# Side-chain substitutions in a minibinder against an LprI-like protein

A histidine on a target helix, approached by the binder from both ends of its chain, was the most distinctive residue of this site. The target was a lysozyme inhibitor LprI-like N-terminal domain-containing protein from Diaphorobacter, and the binder was a helical minibinder of 78 residues. All structures and effects described here came from computational prediction, and none was measured.

Target sequence: MRPLLLLVSISLIVPLSSMAQRDPNTENTCYARLNHDNVRACIKEQAASADKELVSAEKLLAATLKQERHNAAAQHLTQANARYRQYRKAQCAFQADAASGKKSAPDREMLCTTALDLQRAKDLKTTTEMLRGSEK

Starting binder sequence: MDLVDEFSRIPDEDPPEEVLRKLRRLLREARRERRRSGGRDEELDEFIRIVEEFIEVIENGGDPKRVESLNEAMYQLQ

Folding the sequences together gives this model.
Amino acid sequence: MRPLLLLVSISLIVPLSSMAQRDPNTENTCYARLNHDNVRACIKEQAASADKELVSAEKLLAATLKQERHNAAAQHLTQANARYRQYRKAQCAFQADAASGKKSAPDREMLCTTALDLQRAKDLKTTTEMLRGSEK
Amino acid sequence: MDLVDEFSRIPDEDPPEEVLRKLRRLLREARRERRRSGGRDEELDEFIRIVEEFIEVIENGGDPKRVESLNEAMYQLQ
């Protein structure tokens, strides 16, 4: 009989990349984009967004430490943030160099910084929450 | 000819039937190249495997997670 599944897949003239995401407003993965220039642009945007998220988490934790009069901890946070950036640069340059000769080698550096920045931002936010929760 | 590069230019806006048409053309070209190489090109074999699986996934409804995983695998061949 008529394959209704084929009609559904054709009837919307919907890009395959849109089907991969079901709800594109809330979920954004770069590999859902078929065109690899768009994947690369997405990877670059994610790295910039992760850096902004990290900076925001750093500022919030620093402000929280100052408000609660943990001044020595705030100074050590400043040092840790600087050391983290040195580590991030070296680690992600290593990742890019390990992929040298591939067209995707620069993207590996950005994927590396994104992953490191998001994890550190998460850790800093957890510390901020613990500090604020302990005041109760 | 760089078959991965041709794959990489498939527009995001293409509907599934157009993507299938392009993938089938790429698969024919890749299989012809494999015959010329005597089957000793492991990167070409991987490209063929990914495209074959991509076609199967799209023909069966285009599972989002499988599409993303297959595209990532293709991206890493670059």

The histidine, H36, followed a target loop containing R33, L34 and N35. The binder's first helix and the loop after it met this stretch, while its fourth helix ran past target Y31 and H36 toward D107 and R108. Each trial modified the best design so far, termed the incumbent, and was compared with it. Substitution positions always refer to the binder.

## Trial 1

Q was changed to M at position 78, the binder's last residue, which had rested against target H36 and hydrogen-bonded to it. Following this substitution, the target was predicted to be bound less well than by the incumbent. No reliable arrangement of the complex emerged. Methionine is similar in length to glutamine but lacks its amide, so the loss of a polar partner for the histidine was a plausible cause.

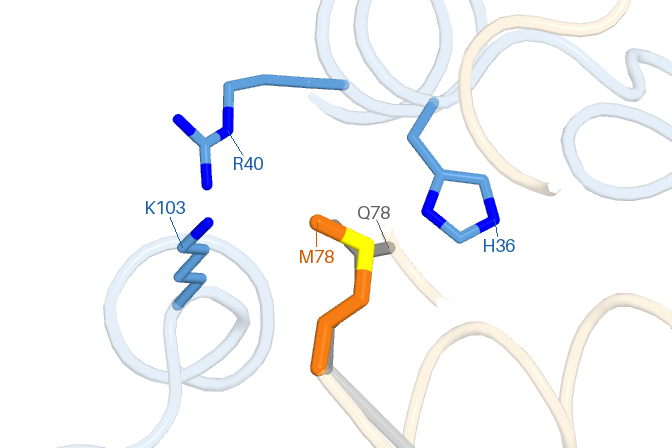
Q to M at position 78 beside target H36, R40 and K103, with the old side chain gray, the new one orange and target residues blue. Only one of the repeated predictions is pictured each time, with dashes for its possible hydrogen bonds; some don't hold up in repeat predictions, and the text doesn't count them.

## Trial 2

D to N at position 12 was combined with Y to E at position 75. The aspartate had hydrogen-bonded to target N38 and the backbone of L34 and N35, also contacting S17 and R33. The tyrosine had packed against target Y31, H36, V39, I43 and D107, hydrogen-bonding to the last.

With both substitutions, the binder was expected to hold the target far less avidly, and it could not be placed with confidence. Either removing a charged hydrogen-bond acceptor or putting a carboxylate among nonpolar groups and beside D107 could have been responsible.

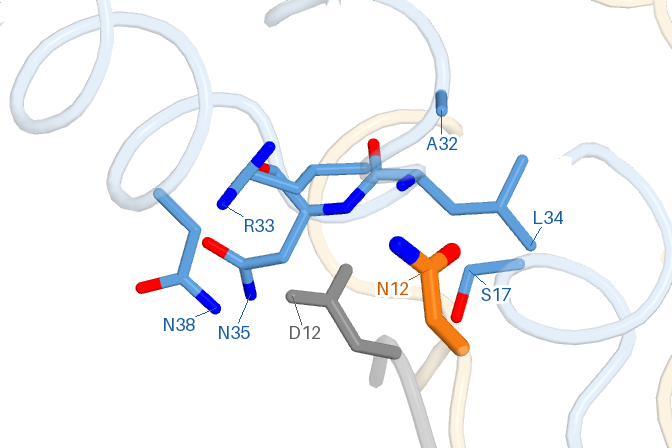
D to N at position 12, with target R33, L34, N35 and N38.

## Trial 3

The second helix received P to M at position 16 and V to E at position 19. The proline had only grazed target V14, L16 and M19, whereas the valine had packed against target L16 and L34. The pair was predicted to be a major setback, leaving no dependable binding geometry. A charge facing two leucines was the more obvious liability, although its effect could not be separated from losing the proline.

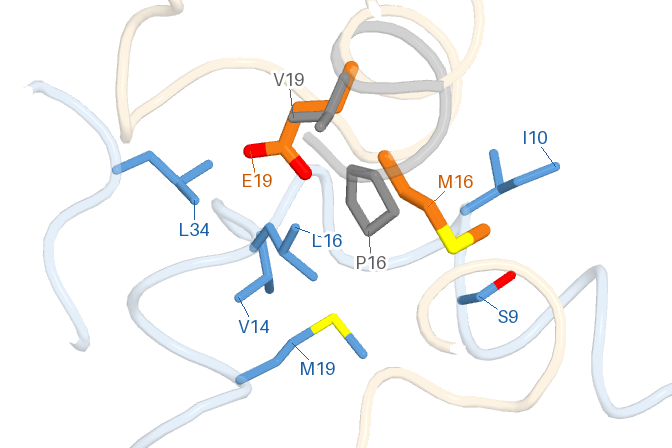
P to M at position 16 and V to E at position 19, with target V14, L16, M19 and L34.

## Trial 4

G to R at position 61 accompanied Q to W at position 76. The glycine had brushed target M19, and the glutamine had hydrogen-bonded to target R108. Predicted binding improved, and the variant became the incumbent.

The tryptophan lay against target S104, D107, R108 and L111, while the arginine found no consistent partner. Elsewhere, binder F7 and I10 gained packing with target L34, and binder Q78 formed a backbone hydrogen bond with target S104. A broad ring covering leucine and the aliphatic part of an arginine offered a reasonable explanation, though the two substitutions were not tested separately.

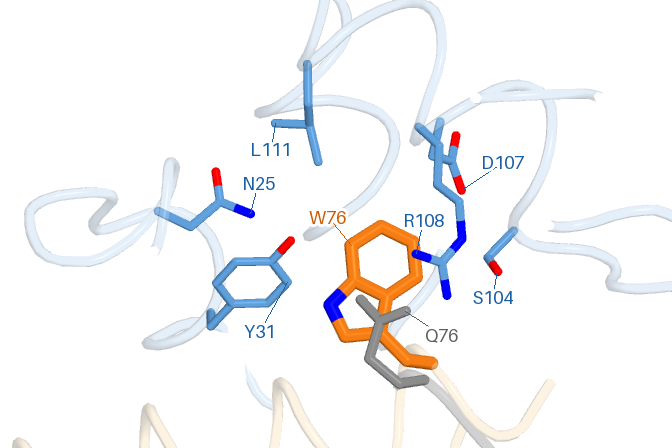
Q to W at position 76, with target S104, D107, R108 and L111.

## Trial 5

F to S at position 7 was paired with Q to A at position 78. The phenylalanine had covered target L34 and H36; the glutamine had hydrogen-bonded to target H36 and, through its backbone, to K103 and S104. In essence, these substitutions pushed predicted binding downward.

The serine made no lasting contact, and the alanine only skimmed the surface. Binder N71 and M74 also lost their contacts with target H36, suggesting that the two shorter side chains left the histidine poorly enclosed.

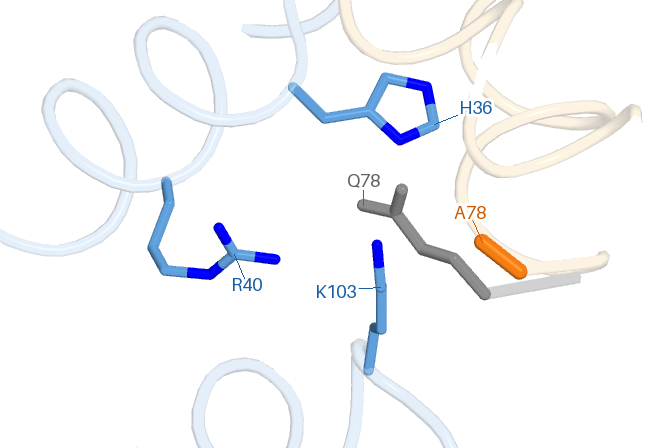
Q to A at position 78, with target H36, R40 and K103.

## Trial 6

P to L at position 11 was made with E to Y at position 43. The proline had lightly touched target L34 and N35, and the glutamate had formed a salt bridge with target K102. The computed interface was far poorer than the incumbent's, with no credible docked structure. Tyrosine could not preserve the charge pair, and leucine may have loosened the loop carrying binder D12; either might have mattered.

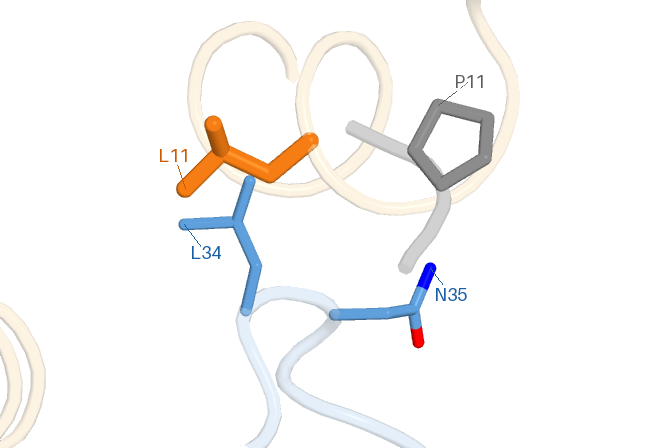
P to L at position 11, with target L34 and N35.

## Trial 7

The sole substitution was D to P at position 12, where the aspartate had packed against target R33 and hydrogen-bonded to N38 and the L34 and N35 backbone. After this change, the target was expected to be bound much more weakly, and the binder's placement became uncertain. Proline has no side-chain acceptor and restricts the backbone. Together with trial 2, this suggested that the carboxylate helped fasten the binder loop to the target loop.

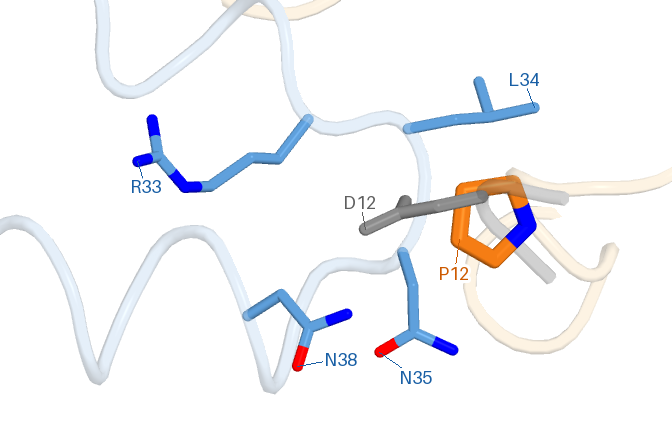
D to P at position 12, with target R33, L34, N35 and N38.

## Trial 8

D to N at position 12 returned, now with W to R at position 76. The aspartate had engaged the target from R33 to N38, and the tryptophan had covered target S104, D107, R108 and L111. The resulting binder was predicted to bind far less avidly and had no well-defined orientation. Asparagine exchanges one accepting oxygen for a donor group, which may suit backbone amides poorly, but the new arginine could equally have been repelled by target R108.

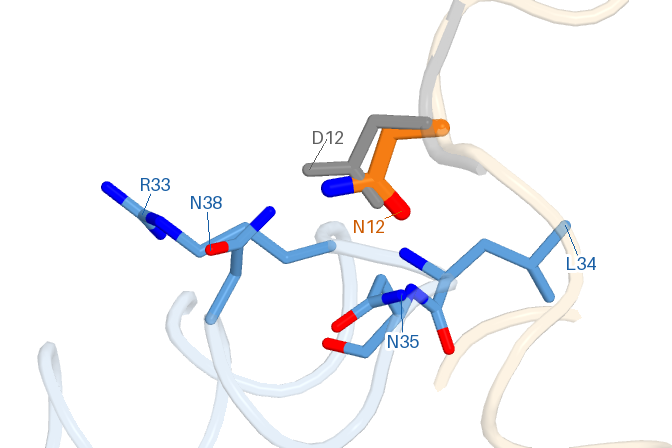
D to N at position 12, with target R33, L34, N35 and N38.

## Trial 9

M to I at position 74 and W to P at position 76 both altered the fourth helix. The methionine had touched target H36, and the tryptophan the surface around target R108 and L111. By prediction this was a severe setback, and no trustworthy complex was obtained. Proline would remove both the ring and a helical backbone hydrogen bond, while the branched isoleucine might have added strain.

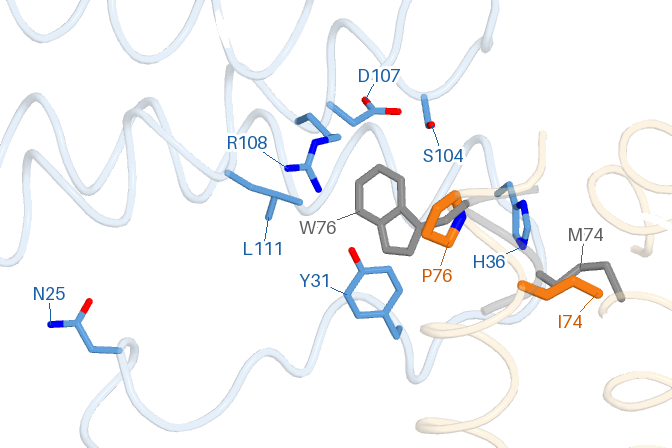
M to I at position 74 and W to P at position 76, with target H36, S104, D107, R108 and L111.

## Trial 10

E to V at position 68 was combined with Y to L at position 75. The glutamate had lain against target Y31 and A32, and the tyrosine among target Y31, H36, V39, I43 and D107. Modelled binding deteriorated sharply, and the binder's location was unresolved. Leucine kept nonpolar character but perhaps lacked the reach and flat face of a ring. Valine, a weaker helix former than glutamate, may also have contributed.

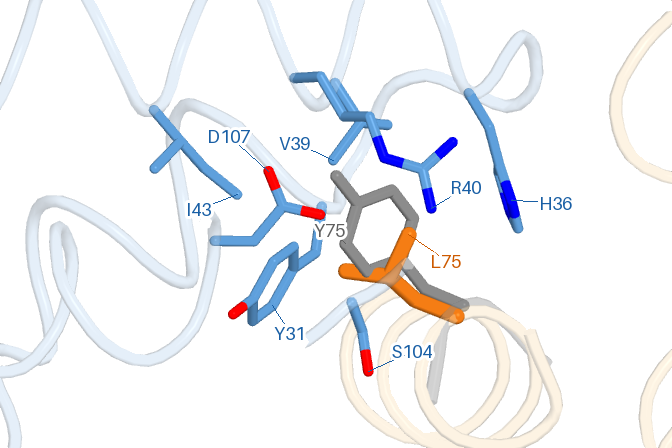
Y to L at position 75, with target Y31, H36, V39, I43 and D107.

## Trial 11

S to E at position 8 came with E to Q at position 68. The serine had sat against target H36, sharing a backbone hydrogen bond with it, and the glutamate had touched target Y31 and A32. On balance, the pair moved predicted binding downward.

Both new residues kept those contacts. Binder E8 added a salt bridge to target K103, and binder W76 a hydrogen bond to target Y31. However, binder Q78 lost hydrogen bonds to target H36 and S104, so the longer side chain at position 8 may have disturbed the binder's C-terminus.

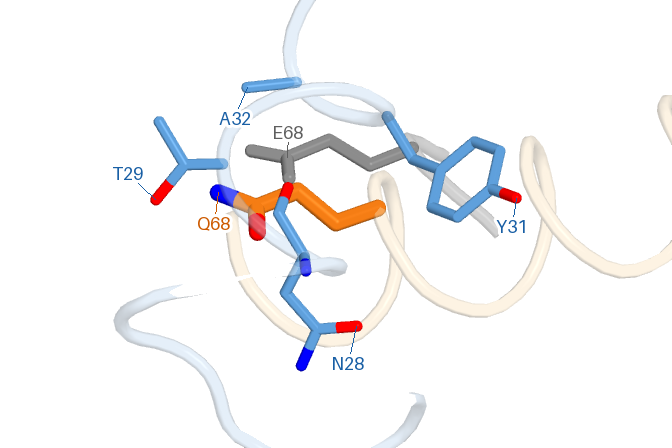
E to Q at position 68, with target Y31 and A32.

## Trial 12

P to F at position 11 was paired with E to R at position 72. The proline had been in marginal contact with target L34 and N35, and the glutamate had packed against target Y31. The modelled interface was less favorable than the incumbent's.

The arginine still met Y31, but the phenylalanine only brushed N35. Although binder I10 gained a backbone hydrogen bond to target N35, binder F7 and N71 withdrew from target L34, and binder Q78 lost its bond to target H36. These indirect losses suggested a shifted fit, attributable to either substitution.

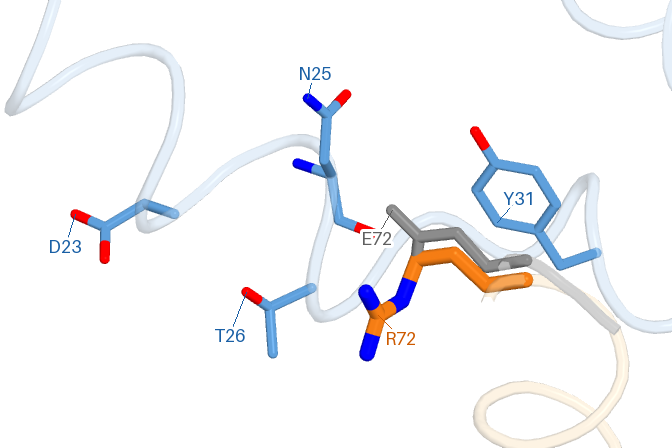
E to R at position 72, with target D23, N25, T26 and Y31.

## Trial 13

Y was changed to F at position 75, removing only a hydroxyl. The tyrosine had packed against target Y31, H36, V39, I43 and D107 and hydrogen-bonded to D107. Following this substitution, the target was predicted to be bound better, and the variant was carried forward.

The phenylalanine gave up the hydrogen bond but kept every packing partner and added target R40, to which binder Q78 now hydrogen-bonded. The pocket apparently favored the ring itself, and the hydroxyl's bond may not have repaid the cost of shedding water. This reading also fitted the glutamate and leucine variants, neither of which offered a ring.

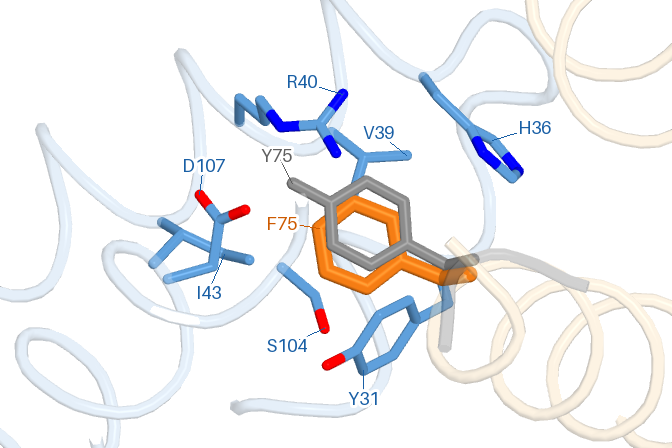
Y to F at position 75, with target Y31, H36, V39, R40, I43 and D107.

## Trial 14

E to S at position 68 accompanied W to P at position 76. The glutamate had contacted target Y31 and A32, and the tryptophan target S104, R108 and L111. With these substitutions, the binder was expected to bind much less avidly, and no convincing complex formed in the prediction. The recurrence of this result after trial 9 cast suspicion on the proline, although serine could also have weakened the helix.

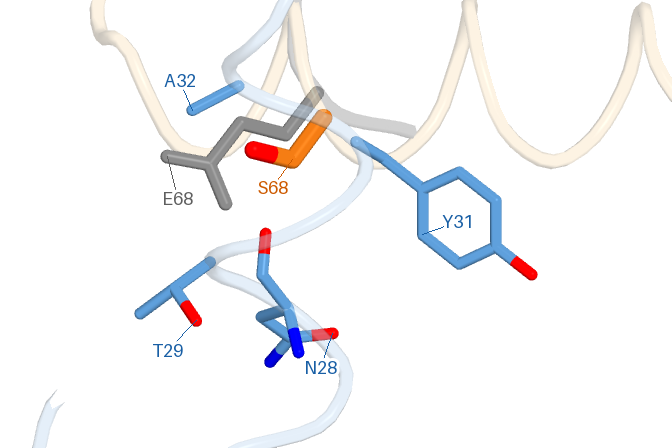
E to S at position 68, with target Y31 and A32.

## Trial 15

F to K at position 7 was combined with W to F at position 76. The phenylalanine had packed against target L34 and H36, and the tryptophan against target S104, R108 and L111. The pair was a predicted improvement, and this design became the incumbent.

The lysine hydrogen-bonded to target H36 and the L34 backbone. Binder F76 retained the tryptophan's partners, adding target Y31 and a backbone hydrogen bond to R108. Binder I10 gained a backbone bond to target N35, while binder N71 and Q78 lost bonds to target H36 and S104, respectively. The smaller ring may have seated better, or the lysine may have supplied a useful donor.

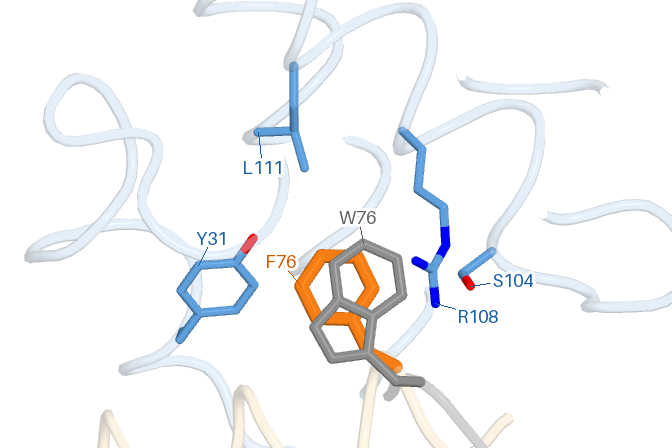
W to F at position 76, with target Y31, S104, R108 and L111.

## Trial 16

S to L at position 8 was made with E to F at position 72, replacing residues that had contacted target H36 and Y31, respectively. Computed binding deteriorated greatly.

Both replacements kept the original contacts, and binder D5 gained a salt bridge with target K103. Yet binder K7 lost both hydrogen bonds, and binder F54 no longer reached target L34. The added bulk may have pried the binder from the target loop without finding new partners.

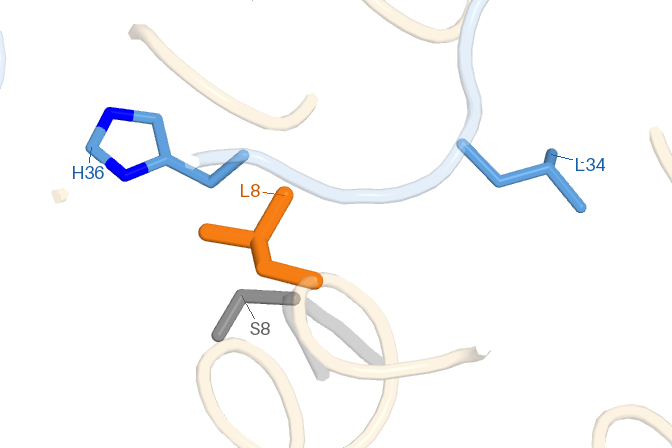
S to L at position 8, with target L34 and H36.

## Trial 17

K to F at position 7 restored the starting residue, alongside E to A at position 68. The lysine had hydrogen-bonded to target L34 and H36, and the glutamate had touched target Y31 and A32. Overall, predicted binding moved in neither direction, and the incumbent was retained.

The phenylalanine again packed against L34 and H36, binder N71 recovered its bond to that histidine, and the alanine touched only Y31. Unless the substitutions offset each other, position 7 accepted either chemistry and position 68 did not need its charge.

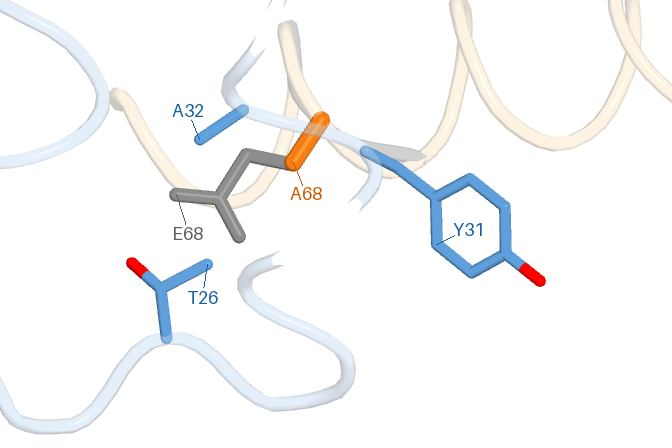
E to A at position 68, with target T26, Y31 and A32.

## Trial 18

S alone was changed to D at position 8, where it had packed against target H36 and shared a backbone hydrogen bond with it. The predicted interface was much worse than the incumbent's.

The aspartate kept these contacts and added a hydrogen bond to H36 and salt bridges to target R40 and K103, while binder K7 lost its bond to the histidine. The contacts did not explain so large a decline. Since the glutamate and leucine variants had also fared worse, limited room at position 8 was one possible inference.

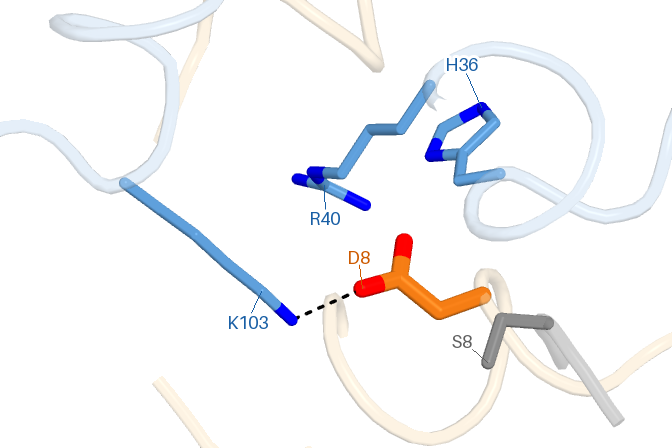
S to D at position 8, with target H36, R40 and K103.

## Trial 19

F to N at position 75 was paired with F to E at position 76. The first ring had contacted target Y31, H36, V39, R40, I43 and D107, and the second target Y31, S104, R108 and L111. After these substitutions, the target was expected to be bound far more weakly, and the binder could not be reliably positioned. Polar side chains presumably could not replace the nonpolar surface of two rings, even with target R108 available to pair with glutamate.

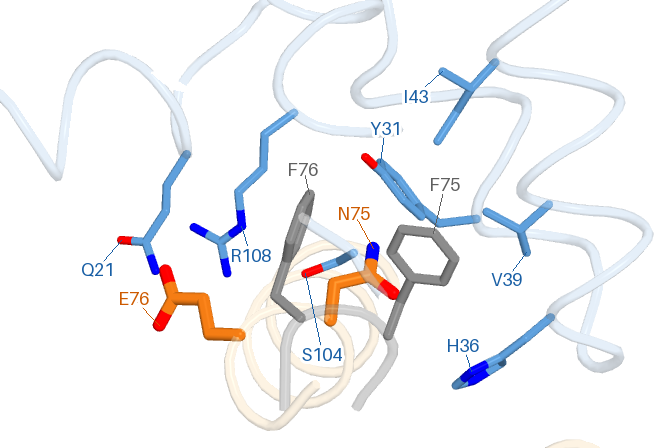
F to N at position 75 and F to E at position 76, with target Y31, H36, V39, I43, S104 and R108.

## The final design and the preferences of the site

The best design was that of trial 15, which was predicted to bind far better than the starting design and had a confidently modelled interface. It carried F to K at position 7, G to R at position 61, Y to F at position 75 and Q to F at position 76.

Final binder sequence: MDLVDEKSRIPDEDPPEEVLRKLRRLLREARRERRRSGGRDEELDEFIRIVEEFIEVIENRGDPKRVESLNEAMFFLQ

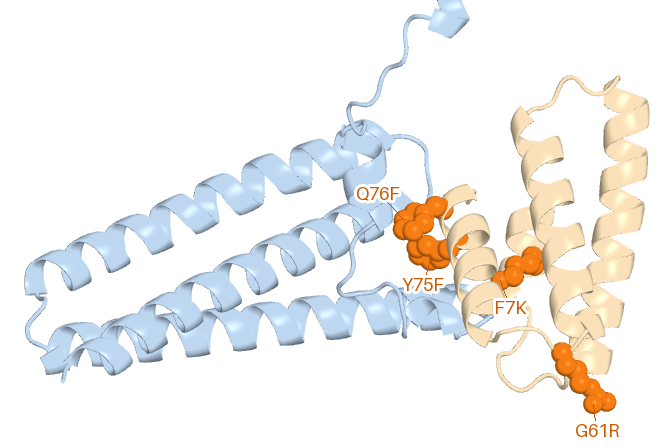
The final complex, with the target pale blue, the binder pale orange and side chains that differed from the start as orange spheres.

The predictions favored two adjacent aromatic residues on the binder's fourth helix. Position 75 was best served by phenylalanine, set among target Y31, H36, V39, R40 and I43, a preference supported by a single substitution. Position 76 suited a ring against target R108 and L111, although that evidence came from paired changes.

Around target H36 and the preceding loop, the predictions favored aspartate at binder position 12, a small serine at position 8 and glutamine at position 78. Position 7 appeared to accept lysine or phenylalanine, and position 68 seemed to tolerate alanine. Less directly, they supported keeping binder V19 against target L34 and binder E43 opposite target K102.

The predictions argued against proline at positions 12 and 76, nonaromatic residues at positions 75 and 76, and larger side chains at position 8, even those that formed additional salt bridges.